The target is a probable molybdenum cofactor guanylyltransferase from Acidobacteriota.

Target sequence: MSCAGFVLVGGRSSRMGRNKARLPYRGATLLEHIASQVRQAAGSIWLVGPPEDYRDLPYPIIPDLYPDSGPAAGIHAALAAGLAEWNLVAACDMPGLTGAFLAQLLAQARRAAGRGLVPVGPDGRLQPLCAVYHRACLPDFERALAEGRTKLIRLAAELNLPRWPVAEGSWFENLNRPVEWELIAAR

Starting nanobody, numbered sequentially along the chain: QVQLVESGGGLVQPGGSLRLSCAASGFTSRINPMGWYRQAPGKQRELVARFDSDGYTTYADSVKGRFTISGDNAKNTVYLQMNSLKPEDTAVYYCNAMQLTLERRPTLGIYWGQGTQVTVSS

The two are predicted to dock like this:
Amino acid sequence: MSCAGFVLVGGRSSRMGRNKARLPYRGATLLEHIASQVRQAAGSIWLVGPPEDYRDLPYPIIPDLYPDSGPAAGIHAALAAGLAEWNLVAACDMPGLTGAFLAQLLAQARRAAGRGLVPVGPDGRLQPLCAVYHRACLPDFERALAEGRTKLIRLAAELNLPRWPVAEGSWFENLNRPVEWELIAAR
Amino acid sequence: QVQLVESGGGLVQPGGSLRLSCAASGFTSRINPMGWYRQAPGKQRELVARFDSDGYTTYADSVKGRFTISGDNAKNTVYLQMNSLKPEDTAVYYCNAMQLTLERRPTLGIYWGQGTQVTVSS
């Protein structure tokens, strides 16, 4: 039973004029930090996104097959690549994620032996951008994207994957207070 | 560079069968996965079936039980046996293959054949 780790990098914010993945974080970039945590958990690391934007980095890159279709297309590309049975997927904008937490998520997914595992924080929200997907999810993502249904939170609910309740929501806090937002507002 | 050569398309009556094949050549490393997509007029391309190098297969719900994908990893060839064909199976069928490049920085190459027409008509 093989595992692979993926960081989604296709969701750049055009509002800020900067790529969140490139923001400084703990002596490196946010992307490099999250990539290291995912690699620790899954034993491998792949970026999913536009290869041209990341050719300067030493990570293997998987392009989206459904361009301009949001983060669901990133998860789809990870599954379509056919690299592993169990696929750990993380967005790059959750700086609180750790290798230990992600390893626990991956282990729980494999023990449950379903089609994946999606964390649910204390607020009841699904976390499909920090989740494990079994390769058996590929047909569902293919059908949704081919039909133009790109809303990930809706697709995640329809997949009805096993849910993993976690006691703290801090793992999933996005970088919602970036300096760029405050700079744009202060202008 | 990778080339994908498809064969086996054609015109068939409803309930009939066709066998598609796709052979990959020109690769520099292992090709995995291989599979079939289809595109009907006015629709987006959709997955039909996929064959992973460990033998795992994936099917669209619309073709399960009627279509069988198989592969010969030694020849980088994938086959699609299509039975009990319906008019709604009419489409251009595209072979798809992926290859991890092992050059300076690994990238997943995504390759498509030119397509073969399958027409199911009474």

All structures and effects on binding described here are computational predictions, and none was measured.

## Trial 1: Arg50 to Val

Changing Arg50 to Val in the binder's CDR2 was computed to be strongly unfavorable. The arginine had hydrogen-bonded to the backbone of target Leu79 and Ala80 and rested against Ala80 and Leu138. The variant had no reliable binding pose, probably because valine offers neither that reach nor side-chain hydrogen-bond donors.

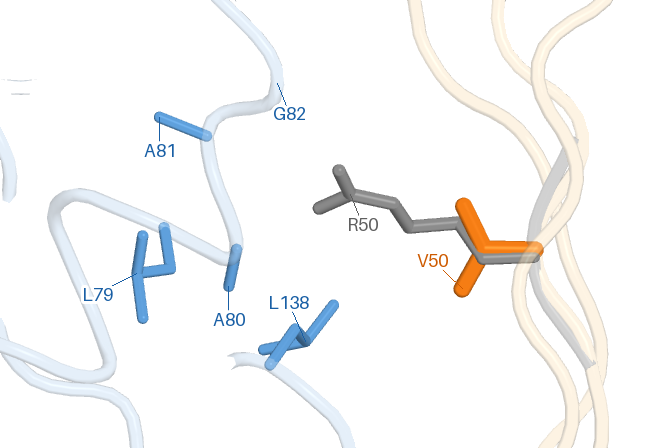
Arg50 to Val, overlaid on the parent's pose near target Leu79, Ala80 and Leu138, with the old side chain gray, the new one orange and target residues blue. Throughout, dashed lines are the polar contacts of just the one model drawn; a bond that most other predictions lack is treated as absent in the text.

## Trial 2: Tyr56 to Val

Replacing Tyr56 with Val, also in CDR2, was computed to be highly unfavorable. Tyrosine had lain against target Arg135, and with valine the complex could not be modelled confidently. An aromatic ring can offer arginine a broad, electron-rich face, which a small branched side chain lacks.

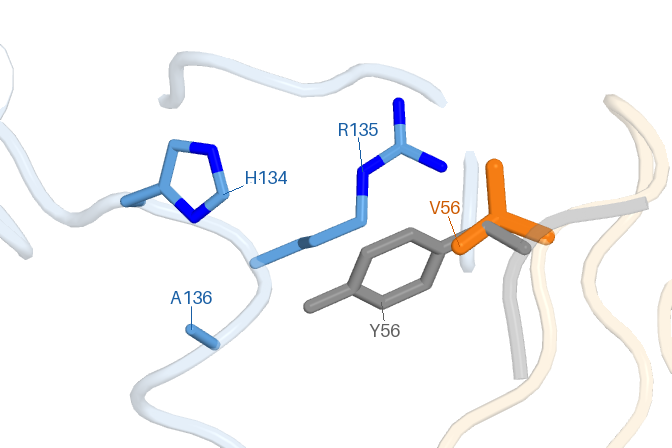
Tyr56 to Val, beside target His134, Arg135 and Ala136.

## Trial 3: Thr107 to Leu

In CDR3, Thr107 to Leu was computed to be about neutral. Threonine had only grazed target Ile61, whereas leucine packed against both Pro51 and Ile61. The extra contact brought no clear benefit, so the parent sequence stayed unchanged.

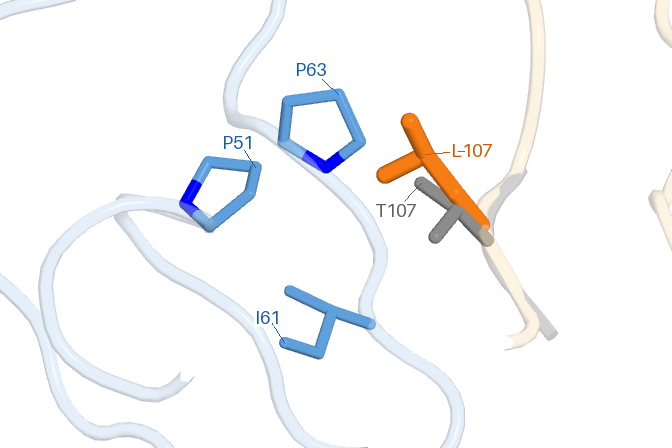
Thr107 to Leu, with target Pro51, Ile61 and Pro63.

## Trial 4: Tyr59 to Ile

The computed effect of Tyr59 to Ile in CDR2 was negligible. The binder's tyrosine had just brushed target Pro139, and isoleucine made no consistent contact. There was apparently little to lose here.

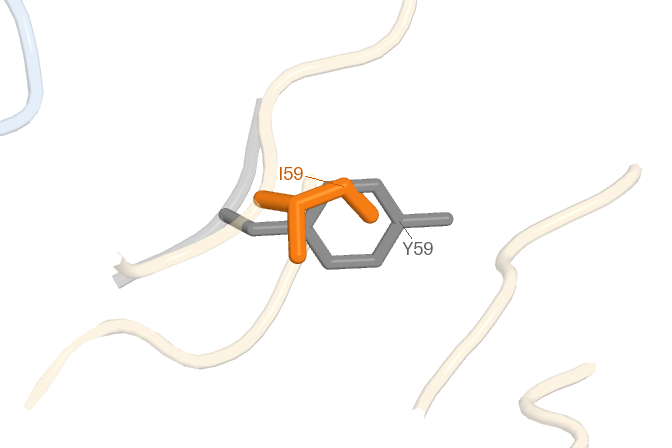
Tyr59 to Ile, with no target residue near enough to be drawn.

## Trial 5: Thr107 to Val

Thr107 to Val was computed to be favorable and entered the parent sequence. Threonine's faint contact with target Ile61 gave way to packing against Pro51. Valine keeps threonine's branched shape but swaps its hydroxyl for a methyl group. Since leucine had not helped, this nonpolar patch may favor a compact, beta-branched side chain over hydrophobicity alone.

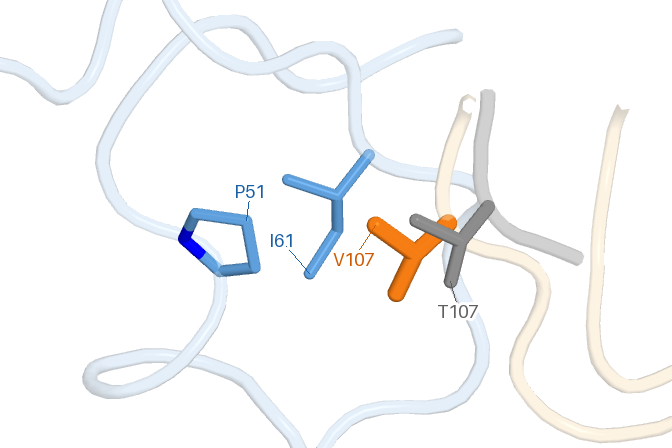
Thr107 to Val, next to target Pro51 and Ile61.

## Trial 6: Tyr56 to Gln

Mutating Tyr56 to Gln was computed to be very unfavorable. In place of the ring's contact with target Arg135, the prediction gave no dependable pose. Glutamine is longer than valine and can form hydrogen bonds, but that apparently did not make up for the aromatic surface.

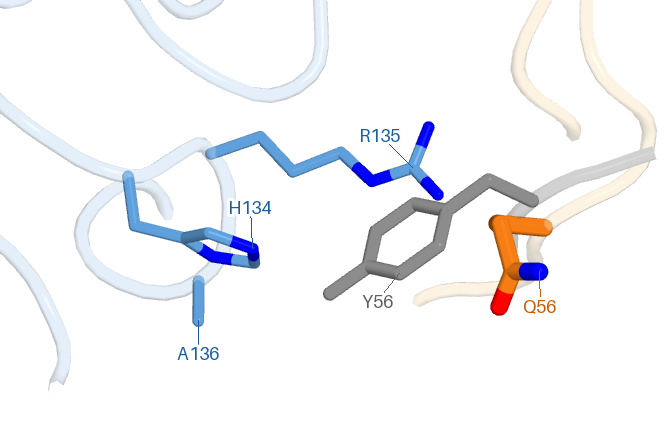
Tyr56 to Gln, near target His134, Arg135 and Ala136.

## Trial 7: Ile110 to Pro

Ile110 to Pro in CDR3 was computed to be unfavorable. Isoleucine had touched target Pro63 and Leu65, while proline kept only Leu65. Elsewhere, binder Asn32 lost its hydrogen bond to the backbone of target Gly82, and binder Met98 lost contact with Ala80. Proline's constrained backbone may have shifted the loop and disturbed its neighbors.

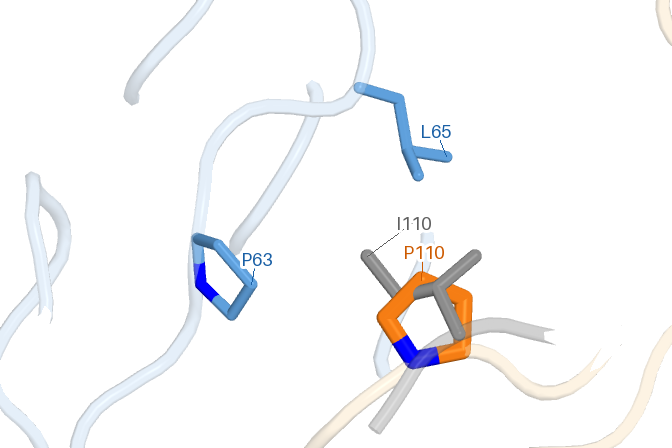
Ile110 to Pro, with target Pro63 and Leu65.

## Trial 8: Met98 to Leu

For Met98 to Leu, near the start of CDR3, the computed effect was unfavorable. Methionine had spanned target Leu65 and Ala80, but leucine reached only Ala80. The longer, unbranched side chain probably fitted this space more easily.

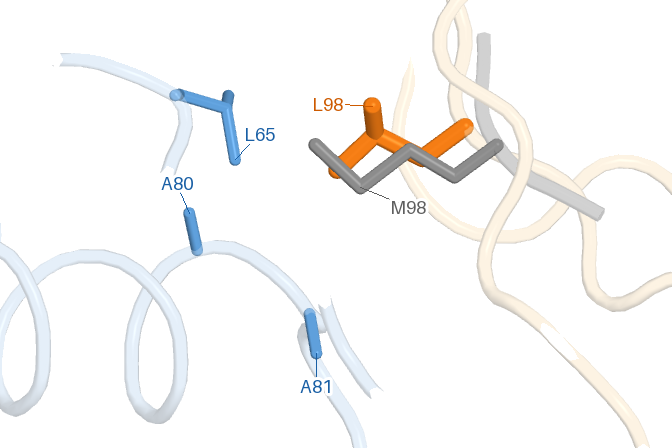
Met98 to Leu, among target Leu65, Ala80 and Ala81.

## Trial 9: Tyr56 to Asp

Tyr56 to Asp was computed to be strongly unfavorable. Although aspartate could in principle pair with target Arg135, no convincing pose emerged. Binder Asp52 and Asp54 already formed salt bridges with that arginine, so a third carboxylate was probably a poor exchange for the ring's packing.

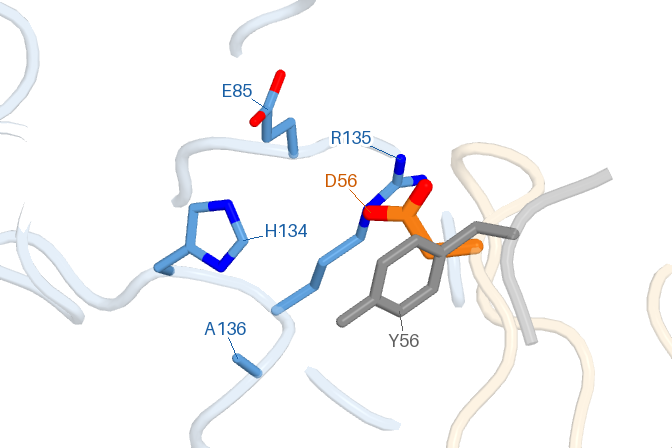
Tyr56 to Asp, overlaid on the parent's pose near target Glu85, His134, Arg135 and Ala136.

## Trial 10: Tyr59 to Thr

With Tyr59 to Thr, the computed outcome was essentially unchanged, and the mutation was not kept. Both side chains made only glancing contact with target Pro139. Aromatic, aliphatic and small polar residues had all fared alike, suggesting a peripheral position.

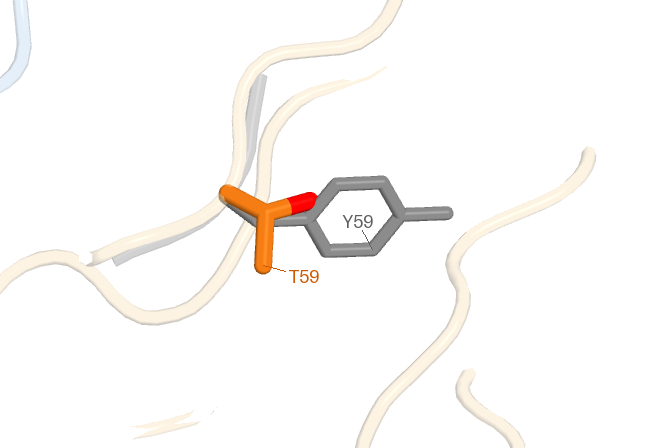
Tyr59 to Thr, with no target residue close enough to appear.

## Trial 11: Pro106 to Gln

Pro106 to Gln in CDR3 was computed to be roughly neutral, and the parent sequence retained proline. Side-chain packing moved from target Pro60 to Pro58, while the backbone hydrogen bond with Ile61 persisted. A bond between main chains can survive a change of side chain, which may explain the tolerance.

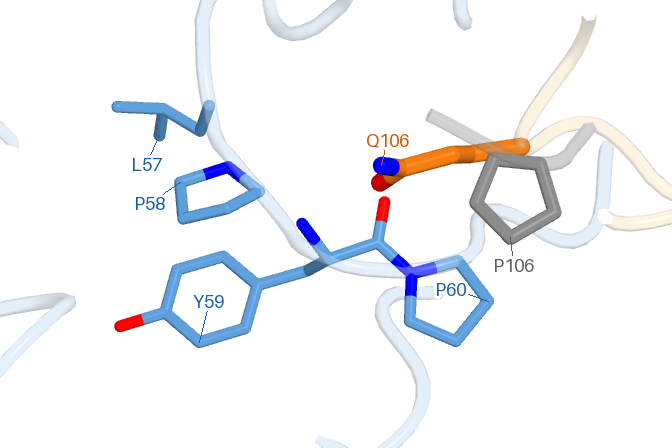
Pro106 to Gln, alongside target Leu57, Pro58, Tyr59 and Pro60.

## Trial 12: Arg105 to Gln

The CDR3 mutation Arg105 to Gln was computed to be favorable and was carried forward. Arginine had packed against target Arg55 and hydrogen-bonded to its backbone. Glutamine instead bonded to the backbone of target Tyr54 and Leu57 and nestled against Arg55, Leu57 and Ile61. Its neutral amide, both donor and acceptor, probably suited this loop while removing a positive charge from beside Arg55.

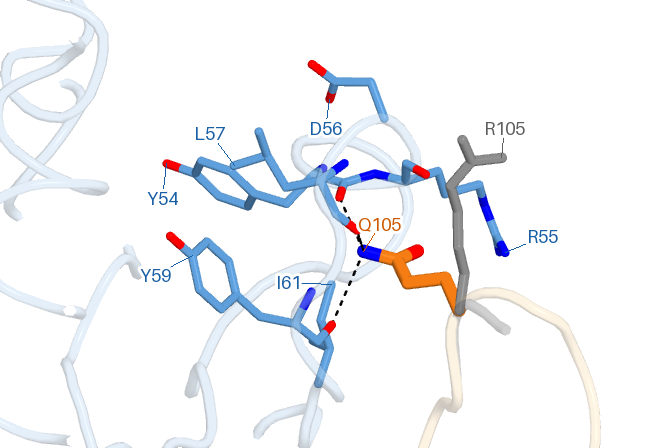
Arg105 to Gln, with target Tyr54, Arg55, Leu57 and Ile61.

## Trial 13: Leu100 to Phe

Leu100 to Phe, also in CDR3, was computed to be favorable and joined the parent sequence. Leucine had touched only target Trp46, whereas phenylalanine reached Trp46, Ile62 and Leu83. The larger ring seemed to fill this hydrophobic patch well enough to outweigh a lost contact between binder Met98 and target Leu65.

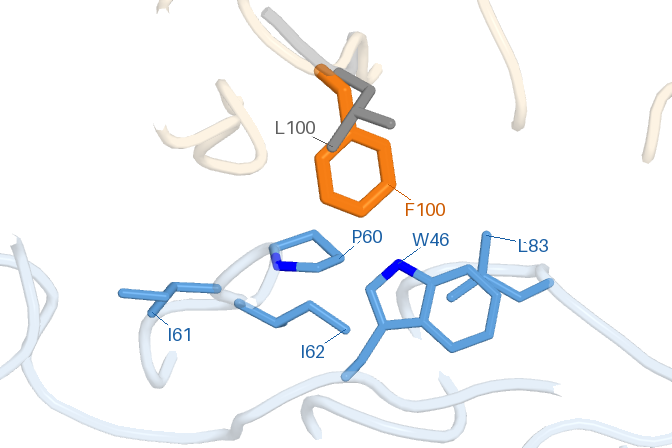
Leu100 to Phe, among target Trp46, Ile62 and Leu83.

## Trial 14: Arg50 to Phe

Exchanging Arg50 for Phe was computed to be highly unfavorable. Without arginine's hydrogen bonds to the backbone of target Leu79 and Ala80, the binder again had no reliable placement. Small and large nonpolar replacements had fared similarly, suggesting that the site needed polar donors as well as reach.

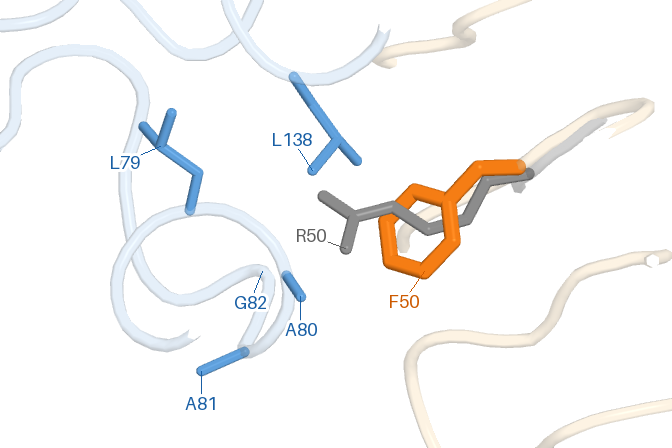
Arg50 to Phe, overlaid on the parent's pose near target Leu79, Ala80 and Leu138.

## Trial 15: Tyr56 to Arg

The computed effect of Tyr56 to Arg was strongly unfavorable. The new side chain still packed against target Arg135 but brought like charges together. Binder Arg45 and Gln105 gained hydrogen bonds to target Tyr66 and Tyr59, respectively, while binder Asn32 and Arg50 lost theirs to Gly82 and Leu79. Repulsion may have contributed, but loss of the aromatic ring was common to every replacement at this position.

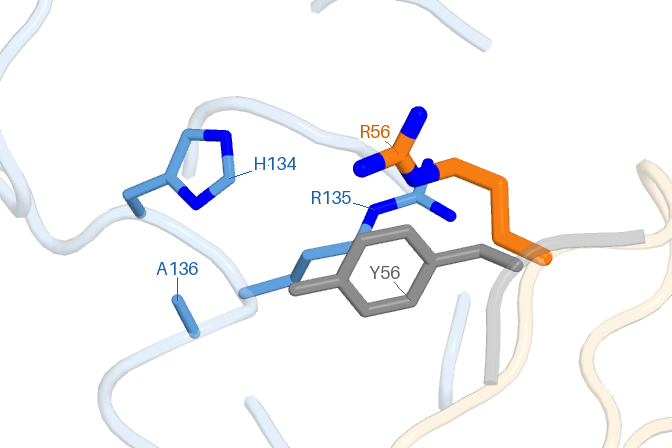
Tyr56 to Arg, beside target His134, Arg135 and Ala136.

## Trial 16: Leu108 to Val

Shortening Leu108 to Val in CDR3 was computed to be unfavorable. Valine kept the backbone hydrogen bond with target Ile61 and the packing against Ile62, but no longer reached Ala81. Binder Met98 picked up contacts with target Leu65 and Ala81, yet binder Phe100 lost Ile62, and binder Asn32 lost its bond to Gly82. Leucine's extra length probably helped seat the surrounding side chains.

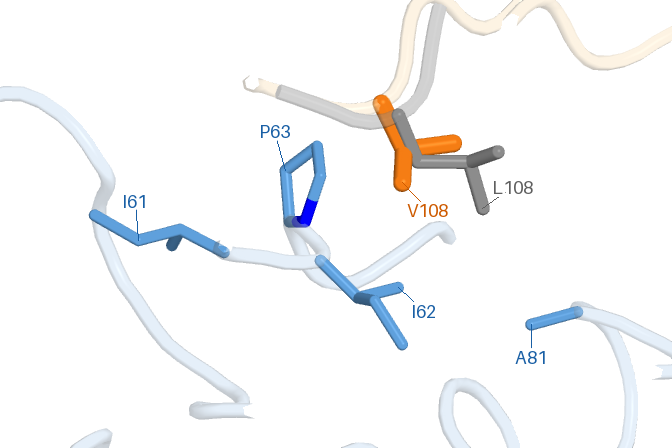
Leu108 to Val, with target Ile61, Ile62, Pro63 and Ala81.

## The final design

The best design combined Thr107 to Val, Arg105 to Gln and Leu100 to Phe, all in CDR3. It was computed to be far more favorable than the starting nanobody, with a confidently modelled interface.

Final sequence: QVQLVESGGGLVQPGGSLRLSCAASGFTSRINPMGWYRQAPGKQRELVARFDSDGYTTYADSVKGRFTISGDNAKNTVYLQMNSLKPEDTAVYYCNAMQFTLERQPVLGIYWGQGTQVTVSS

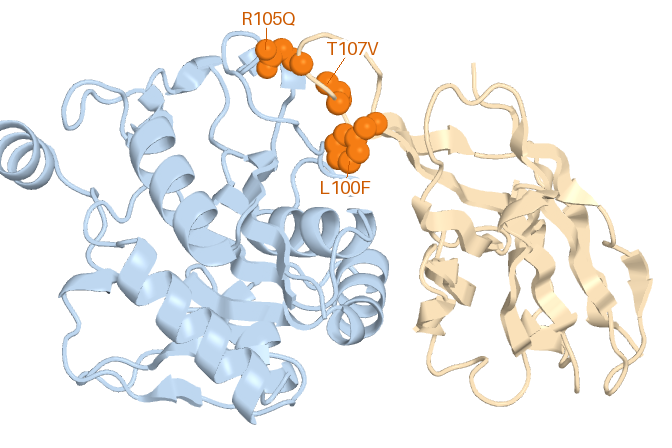
The final complex, with the target pale blue, the binder pale orange and the mutated side chains shown as orange spheres.

The predictions favored two CDR2 anchors: an arginine at position 50, bonding to the backbone of target Leu79 and Ala80, and an aromatic tyrosine at 56, against target Arg135. Salt bridges from binder Asp52 and Asp54 to Arg135, and from binder Asp61 to Arg143, also featured in the model, as did a hydrogen bond from binder Tyr37 to Glu142, though these positions were never varied.

In CDR3, the predictions favored a large aromatic residue at 100, a neutral amide at 105 and a compact nonpolar side chain at 107. They also favored keeping Met98, Leu108 and Ile110 against the target's hydrophobic surface, with the backbone at 106 and 108 bonded to target Ile61. Binder positions 59 and 106 tolerated the substitutions tried. The changes to avoid, by these predictions, were nonpolar residues at 50, loss of the ring at 56, shorter side chains at 98 and 108, and proline at 110.